Target, acireductone dioxygenase: MKAYWFDNLPGDQRLPHDSGRPVDPEYLAALGVTHYYLPDDLESVDKIAAERSYKNRDQIEISPTLLPGYEEKVKNFFHEHLHEDEEIRYILGGGGYFDVRGKEDDWVRIRLEKGDLMIMPAGIYHRFTTDDQNYTKALRLFKEDPKWTPLKRGEETDANPFRKDYLSTQTPQAA

Starting design, a 77-residue minibinder: GSPEEVKTREDLVAYLEEEFGPSFVFDLIFLSRNAEQGYRALYAYLRQKGVSEEQARRLAQLYRDNYDEIVRTRIPQ

Here is the predicted structure of the unmutated complex.
């Protein structure tokens, strides 16, 4: 996994957009983003799933061949949103970018590839794209009653209870 | 295709994307925010497009009844 500040330049979303300023694992952990590198290690993935009470899983595979209307759909994936549940992905093949909002509402770009497992907290604003190779295969893990609906960033999500709970973890701990 | 031929969740997604474009189901999910709002939006849209009341209701019910699976299969993140 590689993380860096998004360059905020125009161009295809699937390009690296690497500002040359890296983001270290401690900064990502402070945002609530957890990462493991587990190449060909589904046993460890299963252990993490059990520890976090993930009850269901599926696989997704994204490519121009497998997804009719790919160019339009890959742009759809890149709309900024949150979920009312945590999001866990394990990359089985190819790669992609997950962008997350940092503490100053700036974009951190996270490059995931085969063997990367990432967990994003409920209420974090994020977006997804494939890279310029146009291929991502991932294992998705879900809790027993997941809330999968992406909620588009706006005034309604800014007031969302899961967003507010997330932000409470991002301020200095009082308790 | 024809709304009368839609029987399954997969038929519904294929029908909607074929008739209204590859982004239609994504837009429905993203703009309507939940299963009940999705029902209402889809019903109204299909009626506006000339689909019979009976078929518009049936297709909107099929969407609502399969909402979680549709979201799961159409939203990778």

The binder's second helix lies against target residues including Asn76, His79 and Pro150. Its fourth helix meets the target's Trp148, and its tail reaches toward the target's His81, His83 and Phe128. All structures and binding effects here are computed, not measured.

## Round 1: Glu17

Problem: Binder Glu17 forms a salt bridge with target Lys73. Is mutating glutamate 17 to isoleucine predicted to weaken binding?

Solution: Yes, so the starting sequence remains the working design. The variant cannot be placed reliably, but losing the charge pair is a plausible cause.

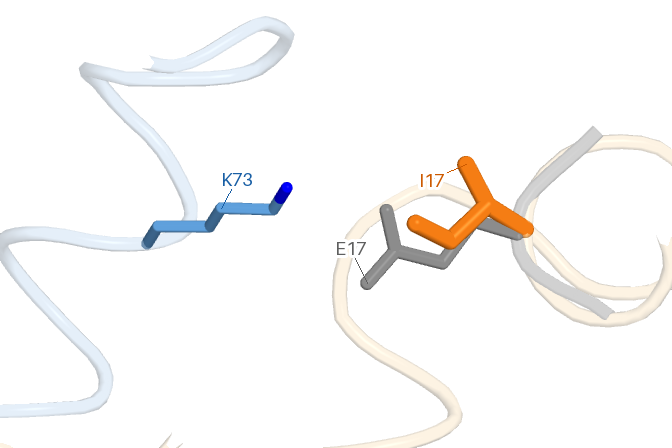
Glutamate 17 to isoleucine, overlaid on the earlier pose near target Lys73, with the old side chain gray, the new orange and target residues blue. Throughout, dashed lines are the polar contacts of just the one model drawn; only those that persist from model to model count as bonds in the text.

## Round 2: Arg74

Problem: Binder Arg74 sits near target Lys73. How does mutating arginine 74 to leucine compare with the working design?

Solution: It is predicted to bind better, and is kept. Leu74 only grazes target Phe77, so the gain likely comes from removing repulsion between positive charges.

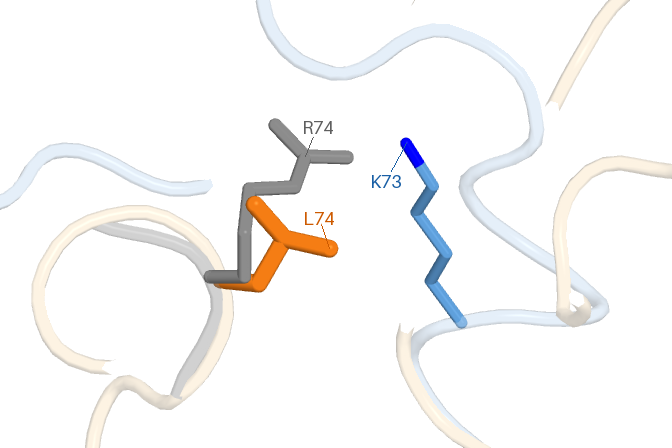
Arginine 74 to leucine, with target Lys73.

## Round 3: Ser23

Problem: Binder Ser23 hydrogen-bonds to target Glu72 and Asn76. How is predicted binding affected by mutating serine 23 to lysine?

Solution: Very negatively, so serine stays. Lysine touches both residues without hydrogen bonding, and nearby contacts shift. Its length or positive charge may fit poorly against the target helix carrying Lys73.

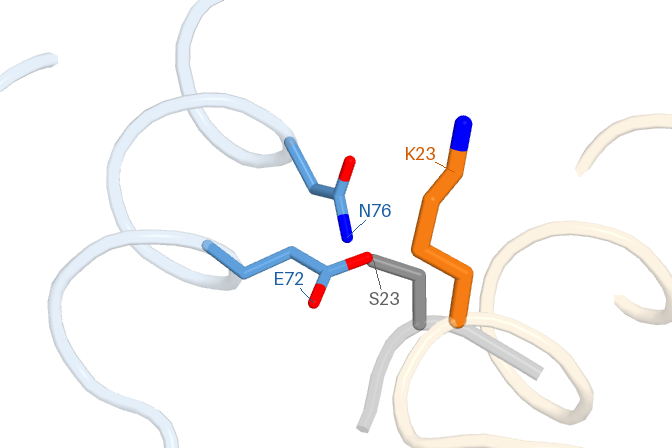
Serine 23 to lysine, with target Glu72 and Asn76.

## Round 4: Phe26

Problem: Binder Phe26 rests against target Asn76 and His79. Will mutating phenylalanine 26 to aspartate weaken predicted binding?

Solution: Yes, greatly, and it is dropped. No dependable pose emerges, though a small charged group presumably cannot replace the ring's packing.

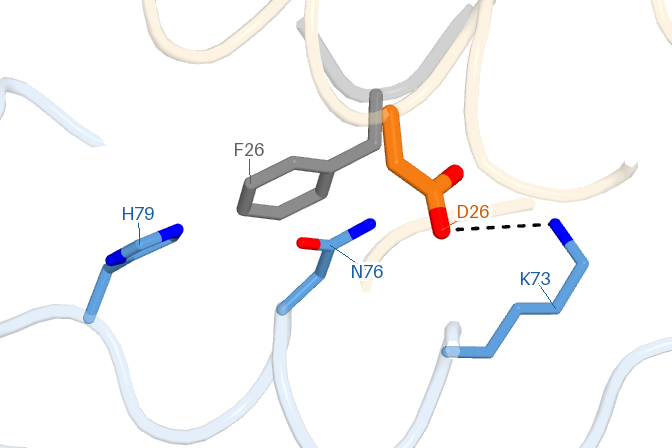
Phenylalanine 26 to aspartate, with target Lys73, Asn76 and His79.

## Round 5: Phe26

Problem: Starting from that same ring against target Asn76 and His79, how does phenylalanine 26 to glutamine compare?

Solution: It is expected to underperform the working design, so phenylalanine stays. Glutamine hydrogen-bonds to target Asn76 and the Lys73 backbone but leaves His79, while binder Ser23 loses its bond to Asn76. New polar contacts apparently do not repay the lost aromatic packing.

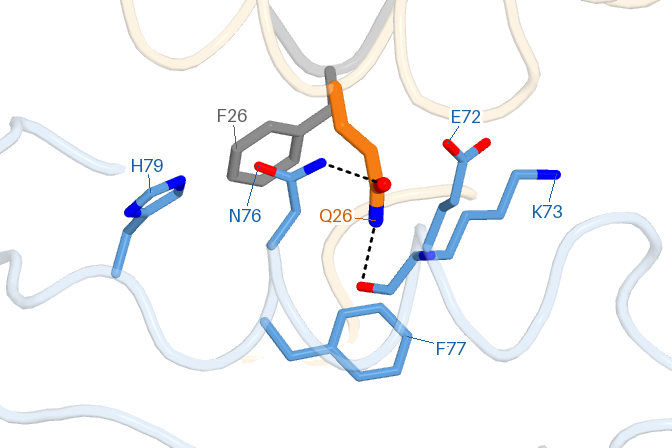
Phenylalanine 26 to glutamine, with target Lys73, Asn76 and His79.

## Round 6: Arg33

Problem: In a binder loop, Arg33 touches target Leu151 and forms a salt bridge with Glu156. What does arginine 33 to valine do to binding?

Solution: Predicted binding falls, and arginine stays. Valine retains only the Leu151 contact, suggesting that the charge pair matters.

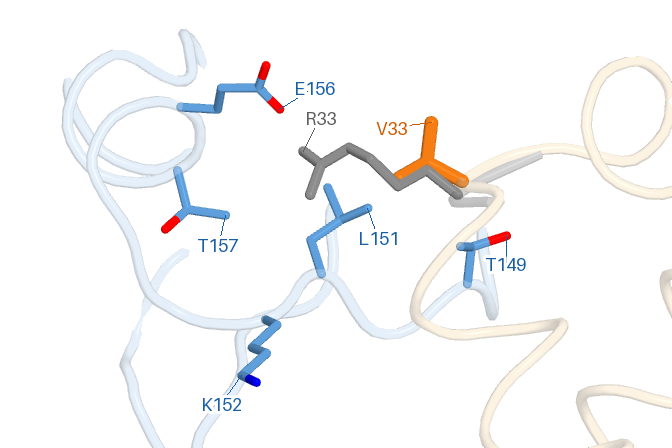
Arginine 33 to valine, with target Leu151 and Glu156.

## Round 7: Leu31

Problem: Binder Leu31, on the second helix, has no consistent target contact. Is leucine 31 to aspartate expected to bind worse?

Solution: No, better, and it joins the working design. Asp31 forms a salt bridge with target Lys152, which likely explains the predicted gain.

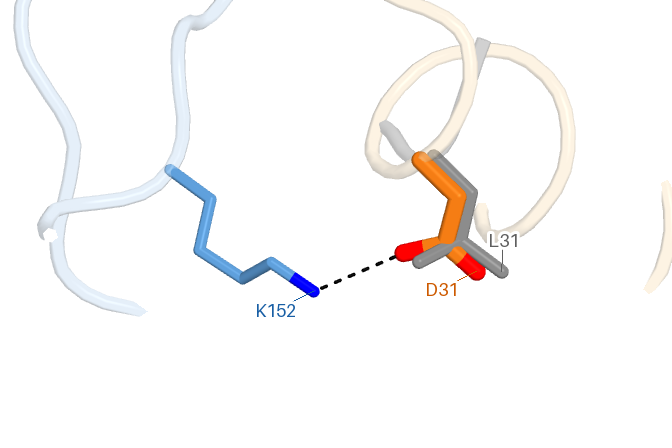
Leucine 31 to aspartate, with target Lys152.

## Round 8: Arg72

Problem: Binder Arg72 pairs with target Asp58, touches Phe142 and Trp148, and makes a backbone hydrogen bond to the like-charged Arg140. How does arginine 72 to lysine compare?

Solution: It is predicted to roughly match the working design, which is unchanged. Lysine keeps the backbone bond and Phe142 contact. Less repulsion from Arg140 may offset the lost contacts.

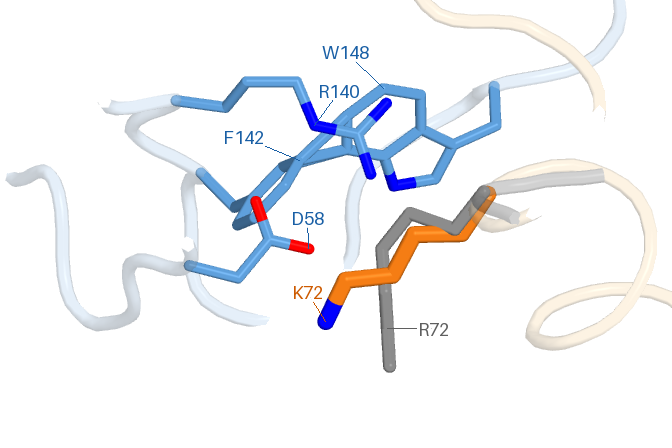
Arginine 72 to lysine, with target Asp58, Arg140, Phe142 and Trp148.

## Round 9: Ser23

Problem: Binder Ser23 still hydrogen-bonds to target Glu72 and Asn76. How is predicted binding affected by serine 23 to valine?

Solution: Hardly at all, and serine stays. Valine packs against target Glu72, Lys73 and Asn76. A compact residue can apparently trade hydrogen bonds for packing, which points to size or charge as lysine's problem.

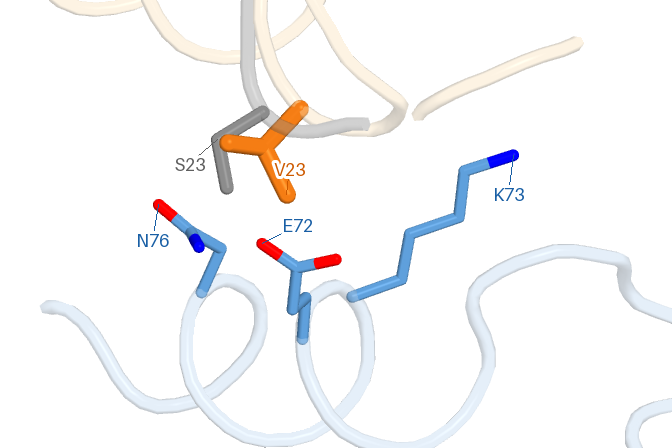
Serine 23 to valine, with target Glu72, Lys73 and Asn76.

## Round 10: Pro76

Problem: In the binder's tail, Pro76 nestles against target Ile62, Phe77 and Phe128, its backbone hydrogen-bonded to Arg89. Will proline 76 to methionine weaken predicted binding?

Solution: Yes, so proline stays. Methionine reaches target Ile60 but loses Phe128 and the Arg89 bond. Proline's rigid ring may hold the tail in position.

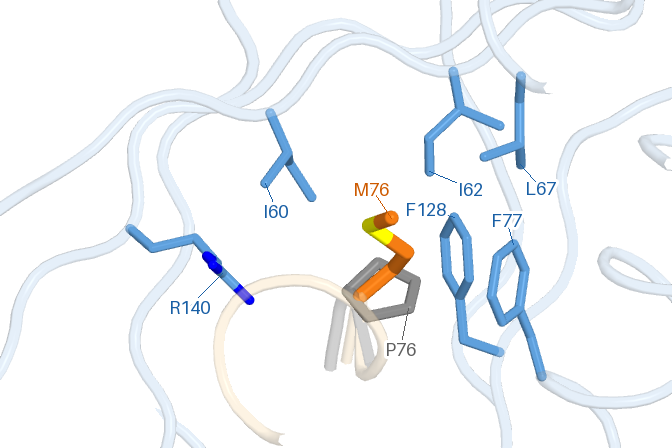
Proline 76 to methionine, with target Ile60, Ile62, Phe77 and Phe128.

## Round 11: Tyr67

Problem: Binder Tyr67, on the fourth helix, hydrogen-bonds to target Thr149. How does tyrosine 67 to glutamate compare with the working design?

Solution: It is predicted to bind worse, and is set aside. Glutamate also bonds to Thr149, but binder Arg33 loses contact with target Leu151. The hydrogen bond alone seems insufficient.

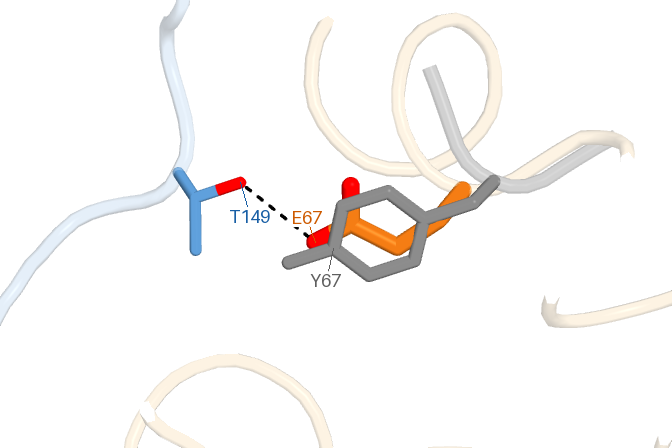
Tyrosine 67 to glutamate, with target Thr149.

## Round 12: Tyr67

Problem: With binder Tyr67 bonded to target Thr149, how does tyrosine 67 to leucine affect predicted binding?

Solution: Negatively, so tyrosine stays. Leucine scarcely reaches Thr149, and binder Arg33 again leaves target Leu151. Hydrophobicity alone does not appear to replace tyrosine either.

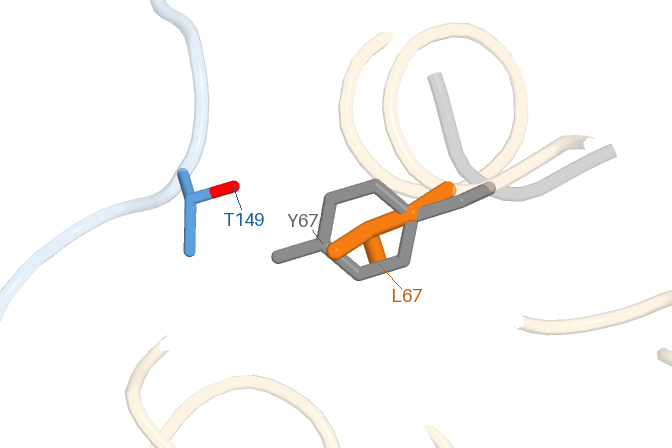
Tyrosine 67 to leucine, with target Thr149.

## Round 13: Phe30

Problem: Binder Phe30 lies against target His79, His81, Pro150 and Lys152. Is phenylalanine 30 to serine predicted to bind worse?

Solution: Yes, far worse, and it is discarded. Of those partners, serine keeps only Lys152, probably leaving a gap where the ring bridges two target loops.

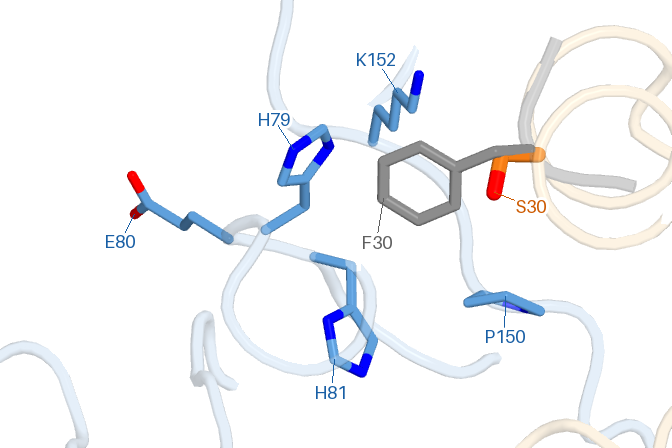
Phenylalanine 30 to serine, with target His79, His81, Pro150 and Lys152.

## Round 14: Ile75

Problem: Binder Ile75 touches target Pro150 and hydrogen-bonds through its backbone to Arg140. How does isoleucine 75 to glutamate compare?

Solution: It is expected to underperform the working design, so isoleucine stays. Both contacts persist and so do not explain the result. Partly burying a charge may be the cost.

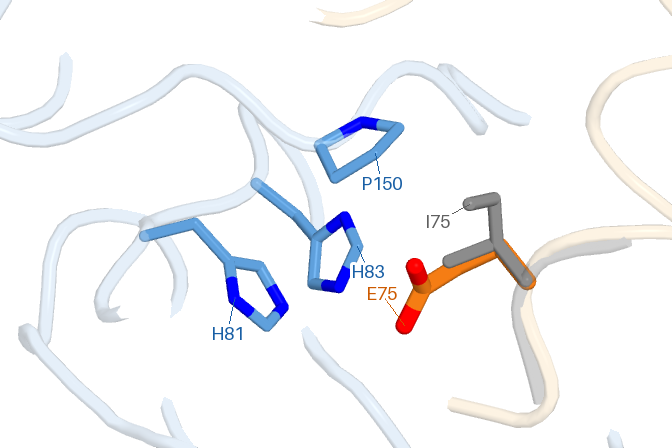
Isoleucine 75 to glutamate, with target His81, His83 and Pro150.

## Round 15: Tyr67

Problem: Binder Tyr67 retains its hydrogen bond to target Thr149. What does tyrosine 67 to arginine do to binding?

Solution: Predicted binding weakens, and tyrosine stays. Arginine bonds to Thr149, while binder Phe26 gains contacts and Phe30 loses target Lys152. Together, the three replacements suggest that tyrosine's ring shape matters.

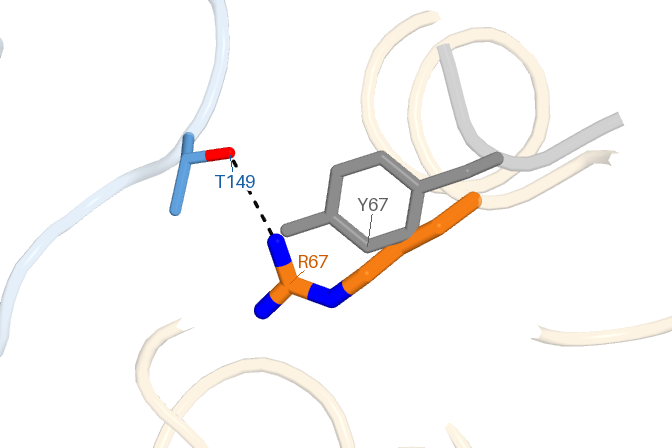
Tyrosine 67 to arginine, with target Thr149.

## Round 16: Gln77

Problem: Binder Gln77 touches target His81 and Phe128 and hydrogen-bonds to the target's Phe77 backbone, while its own backbone bonds to His83. Will glutamine 77 to glycine weaken predicted binding?

Solution: No, it is predicted to bind far better, and is kept. Glycine's backbone hydrogen-bonds to target His81, His83 and His126, and binder Ile75 gains a backbone bond to target Trp148. Removing the side chain likely lets the chain's end settle among the histidines.

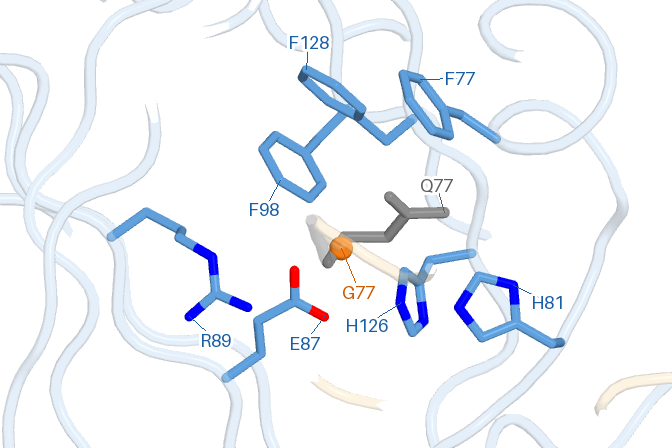
Glutamine 77 to glycine, with target Phe77, His81, His126 and Phe128.

## What the target wants

The best design overall: GSPEEVKTREDLVAYLEEEFGPSFVFDLIFDSRNAEQGYRALYAYLRQKGVSEEQARRLAQLYRDNYDEIVRTLIPG

It carries arginine 74 to leucine, leucine 31 to aspartate and glutamine 77 to glycine. It is predicted to bind far better than the start, with a confidently modelled interface.

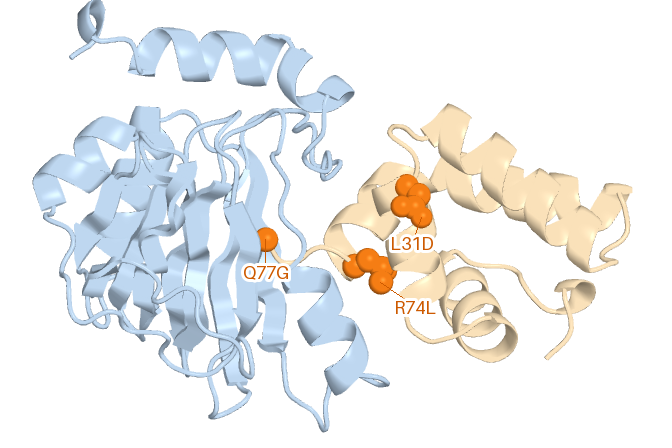
The final complex, with the target pale blue, the binder pale orange and the mutated side chains as orange spheres.

The predictions favor aromatic rings at binder positions 26, 30 and 67, and a compact residue such as serine or valine at 23. In the tail they favor hydrophobic Ile75, rigid Pro76 and a terminal glycine whose backbone can reach the target's histidines.

They also favor complementary charges: acidic residues at binder positions 17 and 31 for target Lys73 and Lys152, and arginine at 33 for target Glu156. Binder position 72 accepts arginine or lysine, while 74 does better with neutral leucine. The predictions argue against positive charge near target Lys73, an acid at binder position 75 and small polar replacements for Phe26 or Phe30.